Target, a DUF3297 family protein from Comamonadaceae: MSESNATRPALPDHLSIDPRSPHHVAAVFEHDIGIRFNGKERSDVEEYCVSEGWIKVPAGKTVDRKGRPLLLKLKGQVEAFYR

Starting nanobody: QVQLQESGGGLVQAGGSLRLSCAASGNIFRFANMGWYRQAPGKERELVASITRGGDTNYADSVKGRFTISRDNAKNTVYLQMNSLKPEDTAVYYCAAVVGSRGNPDGIDEEDVDYWGQGTQVTVSS

Predicted complex (target, then binder):
């Protein structure tokens, strides 16, 4: 009677979308994840840490010399959840 | 595990059209810059078209005006509409994804690809 949660790992304290990051957990991304920052959901979060209280998000249209978006680290209250 | 699944390949006459689809499993698509590569026998794999997660497109010179890349974020799917097909377009076509901020407007470097599809054969006969 535990079929509903057999394949869904607990959401980590620290998670990155980047498969090359040591904080990437591929199994988590087989599911739909939400992130709230200071109580408001954001769809642009590329990395978070709940215990340290931050998210990383793209800095709008600002890019580095290779055309890659710069990331901003925003400090605040972080909540991660499965939808 | 996150997987890319191509469909829509096959045999078509020169001058014809095909639409390739690539569906991404899981929740990586909204973060991904997507591309189509192709590899003909005896040739290096080459980027055909790319689309950033923001919708900016890039094309190889050999396909400009004939191929159109697009994406449907609600379906986690990228498409390659291939019109006016030529025998030279015969190849295995691969879907490729680069997750996050490593994509750029000039296309996708093969070494940066995080996920590959298994490939779909497109054969254009005269």

The site on the target combines a loop from I17 to R20, the segment from F29 to I33, a largely acidic stretch from S43 to E46, and residues between P58 and L71. The nanobody meets it mainly through CDR3, with further contacts from CDR1, CDR2 and its N-terminus. Both chains are numbered sequentially, with no antibody numbering scheme. All structures and binding outcomes here are computational predictions, and none comes from an assay. Each mutant is built on and compared with the baseline, the best design up to that point.

The first mutant combines G103->K and D114->E in CDR3. G103 grazes target R68 and P69, while D114 lies against target P19, close to D18, and forms a salt bridge with R20. Predicted binding is much weaker, and no reliable pose emerges. A lysine near target R68 could be repelled, and the longer glutamate could misplace the charge facing R20, but the two effects cannot be separated.

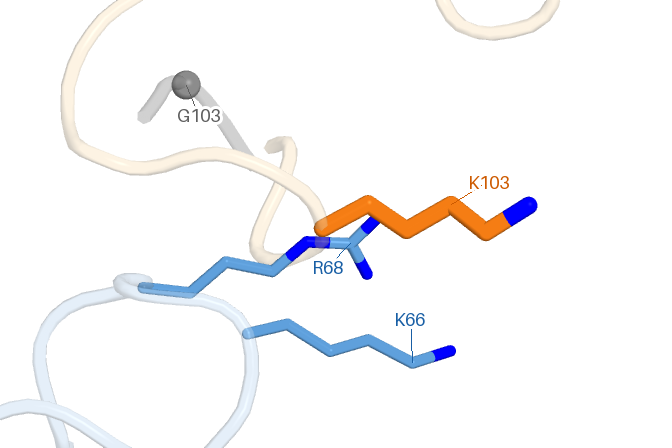
G103->K laid onto the baseline pose near target K66 and R68, with the old side chain gray, the new one orange and target residues blue. Dashes in these pictures mark polar contacts in a single prediction; the description keeps to bonds found in a majority of the models.

S101->W and V113->D are also paired in CDR3. S101 hydrogen-bonds to target E46 and rests on P69, and V113 only brushes target R20. The pair is predicted to destabilize the complex greatly, leaving its geometry uncertain. Tryptophan removes the hydroxyl and adds considerable bulk, a plausible cause, although the added aspartate may contribute.

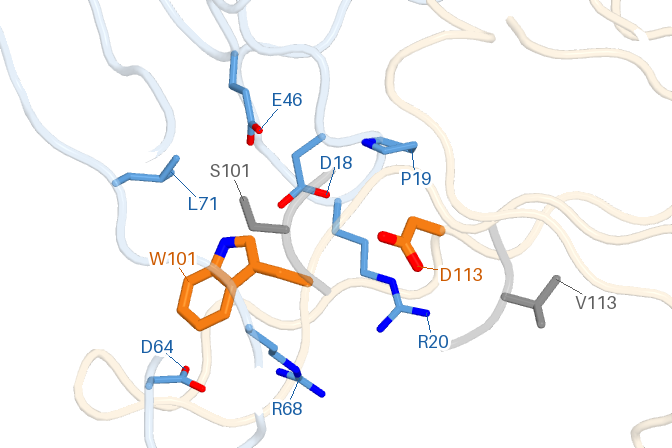
S101->W and V113->D laid onto the baseline pose, with target residues including R20, E46 and L71.

N104->P replaces a CDR3 residue in marginal contact with target K66. Predicted affinity is essentially unchanged, and the baseline is retained. The proline has no persistent target contact. Binder P105 gains packing on target V63, while binder D112 loses its salt bridge to target R68. These shifts may offset each other, or neither may matter much.

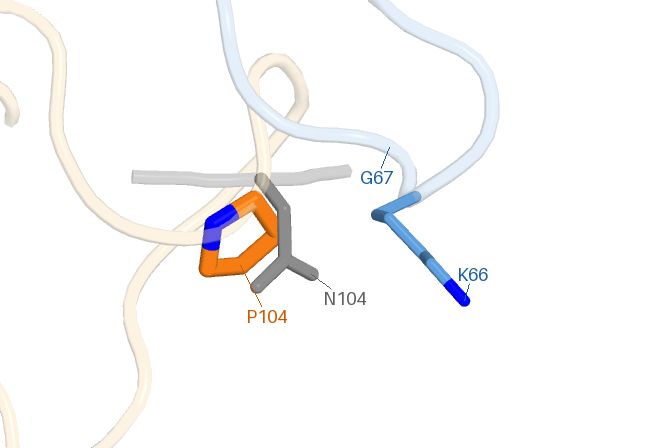
N104->P beside target K66 and G67.

The next mutant carries G100->M and N104->S. In CDR3, G100 lightly touches target I17 and E46, and N104 skims target K66. Predicted affinity decreases sharply, and the nanobody cannot be placed with confidence. Since position 104 accepts proline, suspicion falls on the methionine, which may not fit where glycine lies close to the target.

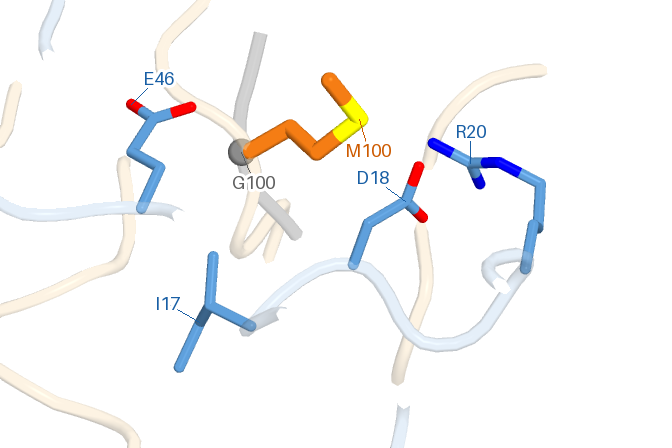
G100->M among target I17, D18, R20 and E46.

D112->G removes a CDR3 side chain that forms salt bridges with target R20 and R68, at a residue that also makes a backbone hydrogen bond to R20. Predicted binding is weaker, with no dependable pose. The likely cost is the loss of a negative charge facing arginines, perhaps compounded by a more flexible loop.

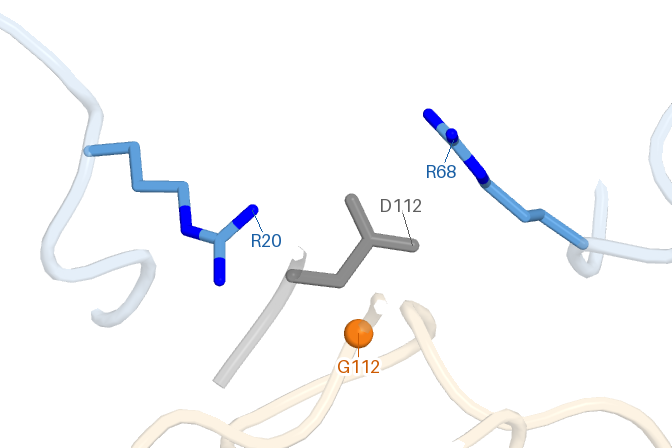
D112->G with target R20 and R68.

G100->S is combined with R102->W. G100 sits lightly against target I17 and E46. R102, also in CDR3, forms a salt bridge with target D18 and lies along R20 despite their like charges. The combination is predicted to destabilize the complex severely, and the binding mode is unresolved. Tryptophan cannot pair with the aspartate, and even serine may crowd position 100, so either could be responsible.

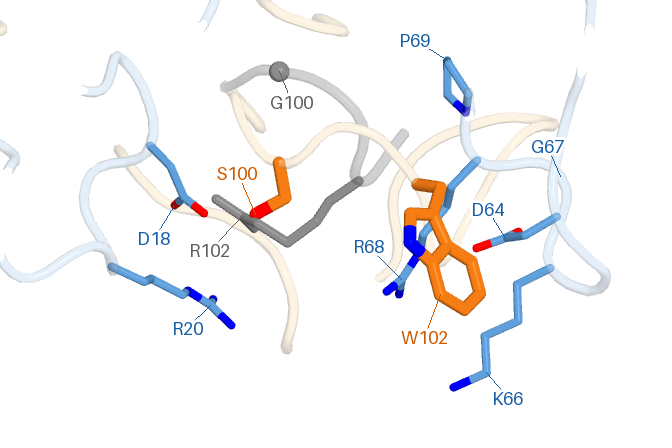
R102->W and G100->S laid onto the baseline pose, with target residues including D18, R20 and R68.

D112->S places a small, neutral polar residue where the aspartate engages target R20 and R68. Predicted affinity decreases. The serine barely reaches R20, and neighboring binder E111 loses its backbone hydrogen bond to that arginine. Together with the glycine result, this suggests that the carboxylate helps hold this part of CDR3 against the target and that a hydroxyl is no substitute.

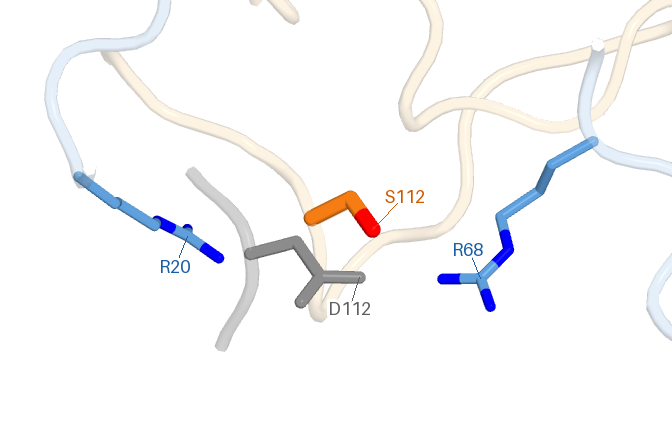
D112->S with target R20 and R68.

Another mutant introduces R30->Y in CDR1 and E111->Y in CDR3. R30 has slight contact with target I33 and S43, and E111 makes a backbone hydrogen bond to target R20. Predicted binding is far weaker, and no trustworthy pose is found. Both replacements exchange a flexible charged residue for an aromatic ring, but the original contacts do not reveal which is harmful.

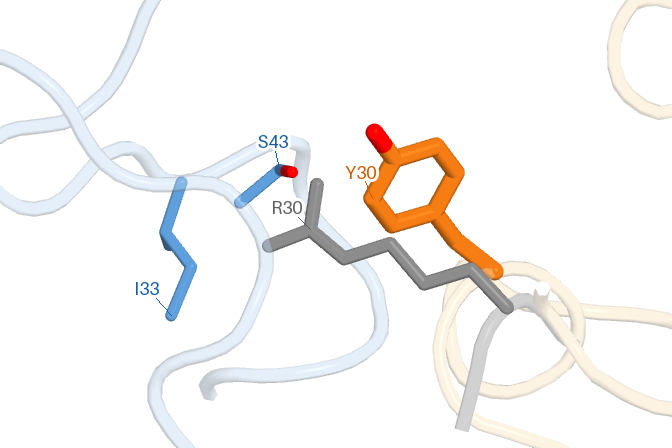
R30->Y next to target I33 and S43.

D114->Y replaces the aspartate that rests on target P19 and pairs with R20. The change is predicted to destabilize the complex, and the new contacts cannot be assigned reliably. Tyrosine would relieve any repulsion from target D18, but losing the salt bridge and accommodating a ring probably cost more.

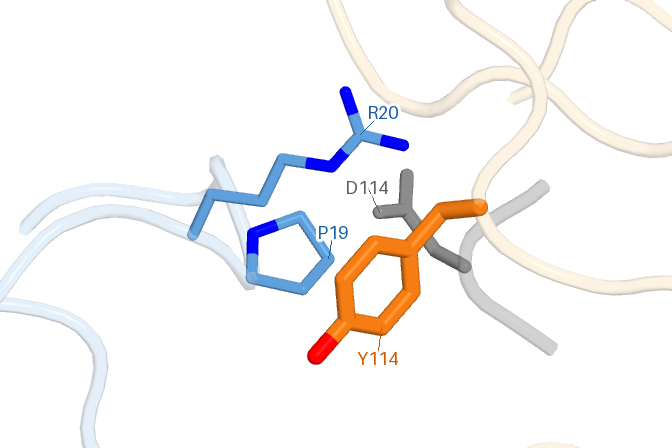
D114->Y beside target P19 and R20.

G100->V changes only the glycine that grazes target I17 and E46. Predicted affinity decreases steeply, with no well-defined pose. A replacement here is therefore enough for a large predicted loss. Consistent with the methionine and serine mutants, the position may lack room for a side chain or need a backbone conformation that glycine adopts most easily.

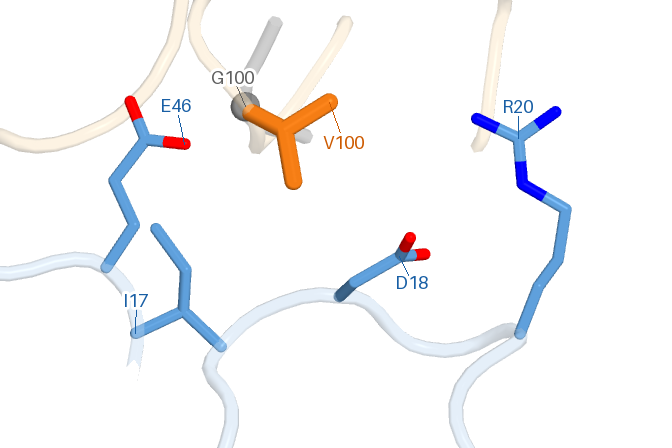
G100->V among target I17, D18, R20 and E46.

E111->D shortens the acidic residue whose backbone hydrogen-bonds to target R20. Predicted binding is about the same, so the baseline keeps its glutamate. The hydrogen bond persists, as expected for a contact that does not use the side chain. Binder D112 again loses its salt bridge to target R68 without an evident penalty, suggesting that R20 is its more important partner.

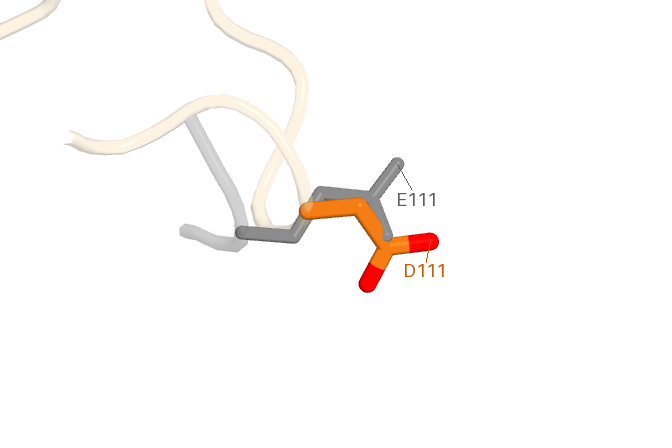
E111->D, with no target residue near enough to be drawn.

S101->F alters the serine that hydrogen-bonds to target E46 and touches P69. Predicted binding is much weaker, and the placement of the nanobody is uncertain. Like tryptophan, phenylalanine is bulky and lacks the hydroxyl. Both results suggest a confined position suited to a small hydrogen-bond donor facing the target's carboxylate.

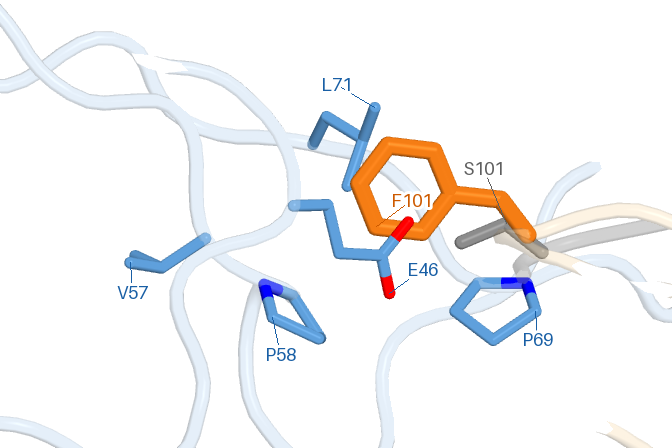
S101->F laid onto the baseline pose, with target residues including E46, P69 and L71.

G54->Y adds a side chain at a CDR2 position with no consistent target contact. It is predicted to stabilize the complex, and this mutant becomes the baseline. The tyrosine lies against target G60 and K61 and hydrogen-bonds to the G60 backbone. Binder D56 gains a salt bridge with target K61, and binder P105 gains packing on target V63 and P69, while the link from binder D112 to target R68 is lost. The ring probably reaches a previously unused surface and helps seat CDR2 on it.

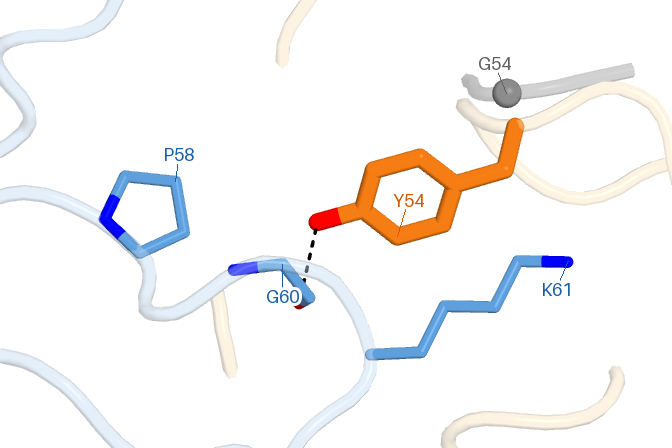
G54->Y with target P58, G60 and K61.

G103->A adds a methyl group to the CDR3 glycine, which now just touches target P69. Predicted affinity decreases. The alanine grazes target G67 and R68, binder P105 shifts from target P69 to G67, and binder D112 loses its backbone hydrogen bond to target R20. A side chain here may distort the loop, which would also fit the earlier lysine mutant.

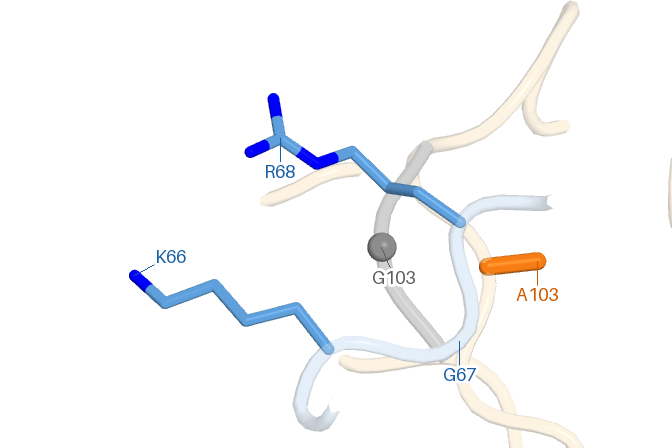
G103->A near target K66, G67 and R68.

Y54->I exchanges the tyrosine on target G60 and K61 for a branched aliphatic residue. Predicted binding is far weaker. The isoleucine makes no lasting target contact. Binder D56 loses its salt bridge to target K61, binder R30 loses a hydrogen bond to the target S43 backbone, and binder P105 leaves target V63, although binder D112 regains target R68. Hydrophobicity alone appears insufficient: tyrosine's reach, flat ring and hydroxyl probably matter.

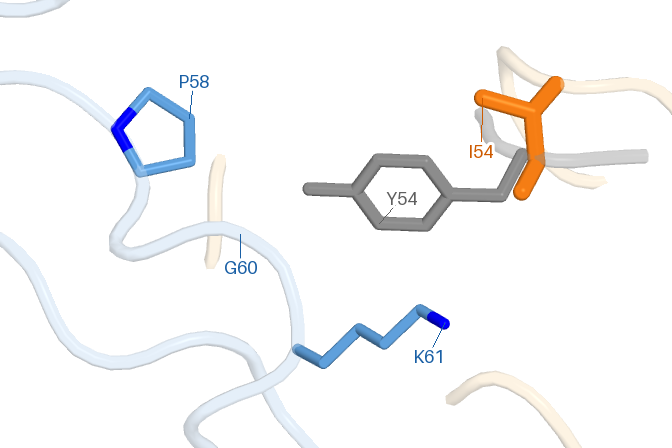
Y54->I with target P58, G60 and K61.

F31->L in CDR1 is paired with G103->A. In the baseline, F31 spans target I17, D44, V45 and E46, and G103 brushes target P69. The pair is predicted to destabilize the complex. Leucine retains only I17, and alanine lightly touches target R68 and P69. Binder N27 gains contacts with target E30 and H31, and binder R102 with target R68, but binder Q1, R30 and D56 lose their polar links to target E30, S43 and K61, respectively. Leucine seems to cover the patch less fully, yet G103->A is unfavorable alone, so the cost of F31->L is unclear.

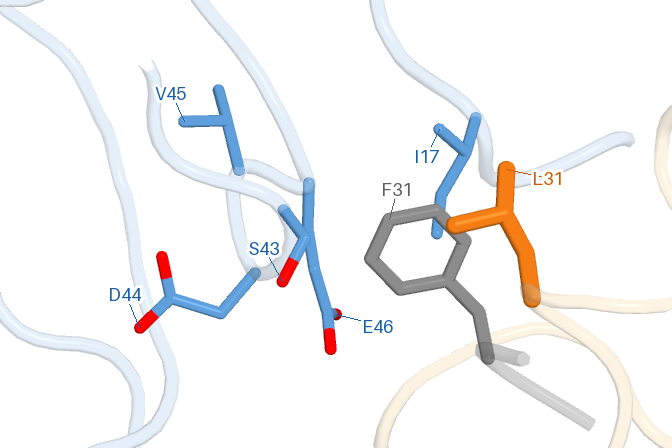
F31->L against target I17 and S43 to E46.

D56->S in CDR2 accompanies G100->R in CDR3. D56 forms the salt bridge with target K61, and G100 lies lightly against target I17 and E46. Predicted affinity decreases greatly, and no convincing pose remains. Despite the acidic target residues nearby, arginine probably suits position 100 no better than the other side chains tried. Losing the D56 salt bridge may add to the penalty.

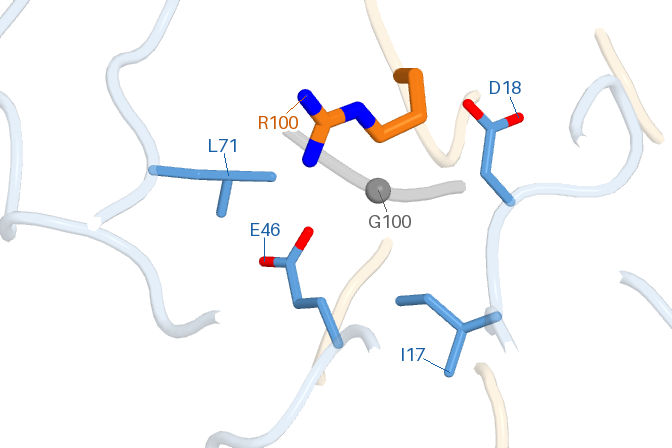
G100->R laid onto the baseline pose near target I17, D18, E46 and L71.

R102->K keeps the positive charge of the CDR3 residue that pairs with target D18 and lies against R20. Predicted binding is stronger, and the lysine is carried forward. It preserves the salt bridge and now packs on D18 instead of R20, although it remains near that arginine's charge. The slimmer side chain may satisfy the aspartate with less crowding of R20.

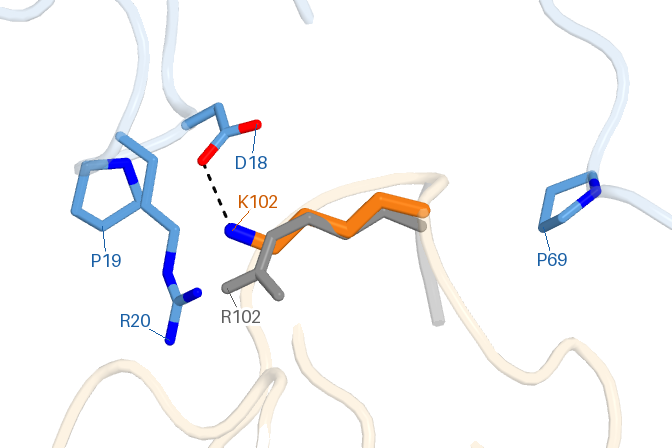
R102->K with target D18, P19, R20 and P69.

I28->F and A32->F both lie in CDR1. I28 has only slight contact with target F29 in this baseline, and A32 has no regular target contact. Predicted affinity increases, and both replacements are kept. F28 packs on target F29 and I33, whereas F32 makes no sustained contact with the target. Fuller coverage of this hydrophobic patch is the simplest explanation, but F32 might support the loop, and neither replacement is tested alone.

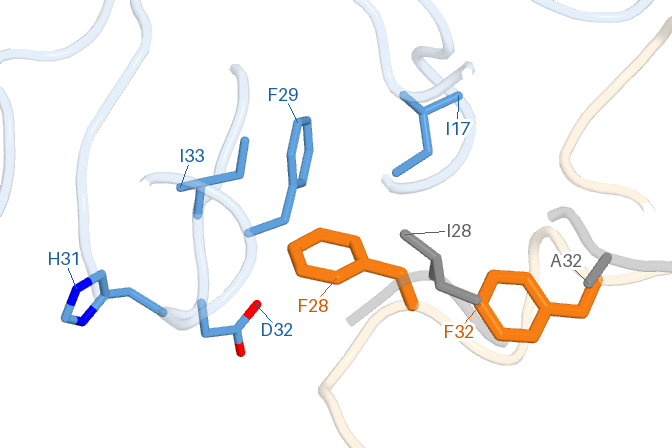
I28->F and A32->F, with target residues including F29, D32 and I33.

The best design overall carries I28->F, A32->F, G54->Y and R102->K. Its modelled interface is confident, and its predicted binding is much stronger than that of the starting nanobody.

Final nanobody: QVQLQESGGGLVQAGGSLRLSCAASGNFFRFFNMGWYRQAPGKERELVASITRYGDTNYADSVKGRFTISRDNAKNTVYLQMNSLKPEDTAVYYCAAVVGSKGNPDGIDEEDVDYWGQGTQVTVSS

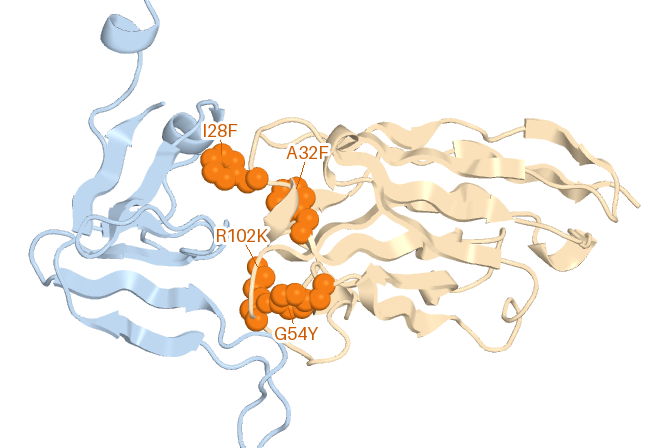
The final complex, with the target pale blue, the binder pale orange and side chains that differ from the start as orange spheres.

Against this target, the predictions favor a CDR3 that matches the charges of the I17 to R20 loop. Binder position 102 does best with lysine facing target D18, and positions 112 and 114 with aspartate near target R20, which also hydrogen-bonds to the backbone of binder residues 111 to 113. Binder V99 and Y115 cover target P19, while S101 and R53 supply a hydroxyl and a positive charge to target E46. Around this core, the predictions favor aromatic residues: tyrosine at binder position 54 on target G60, with D56 pairing with target K61, and, less certainly, phenylalanines at binder positions 28 and 31, over target F29 and I33 and between target I17 and E46. Positions 104 and 111 tolerate proline and aspartate, respectively, without predicted benefit. The predictions argue against side chains at binder G100 and G103, large rings at 101, neutral residues in place of D112 or D114, and isoleucine at 54.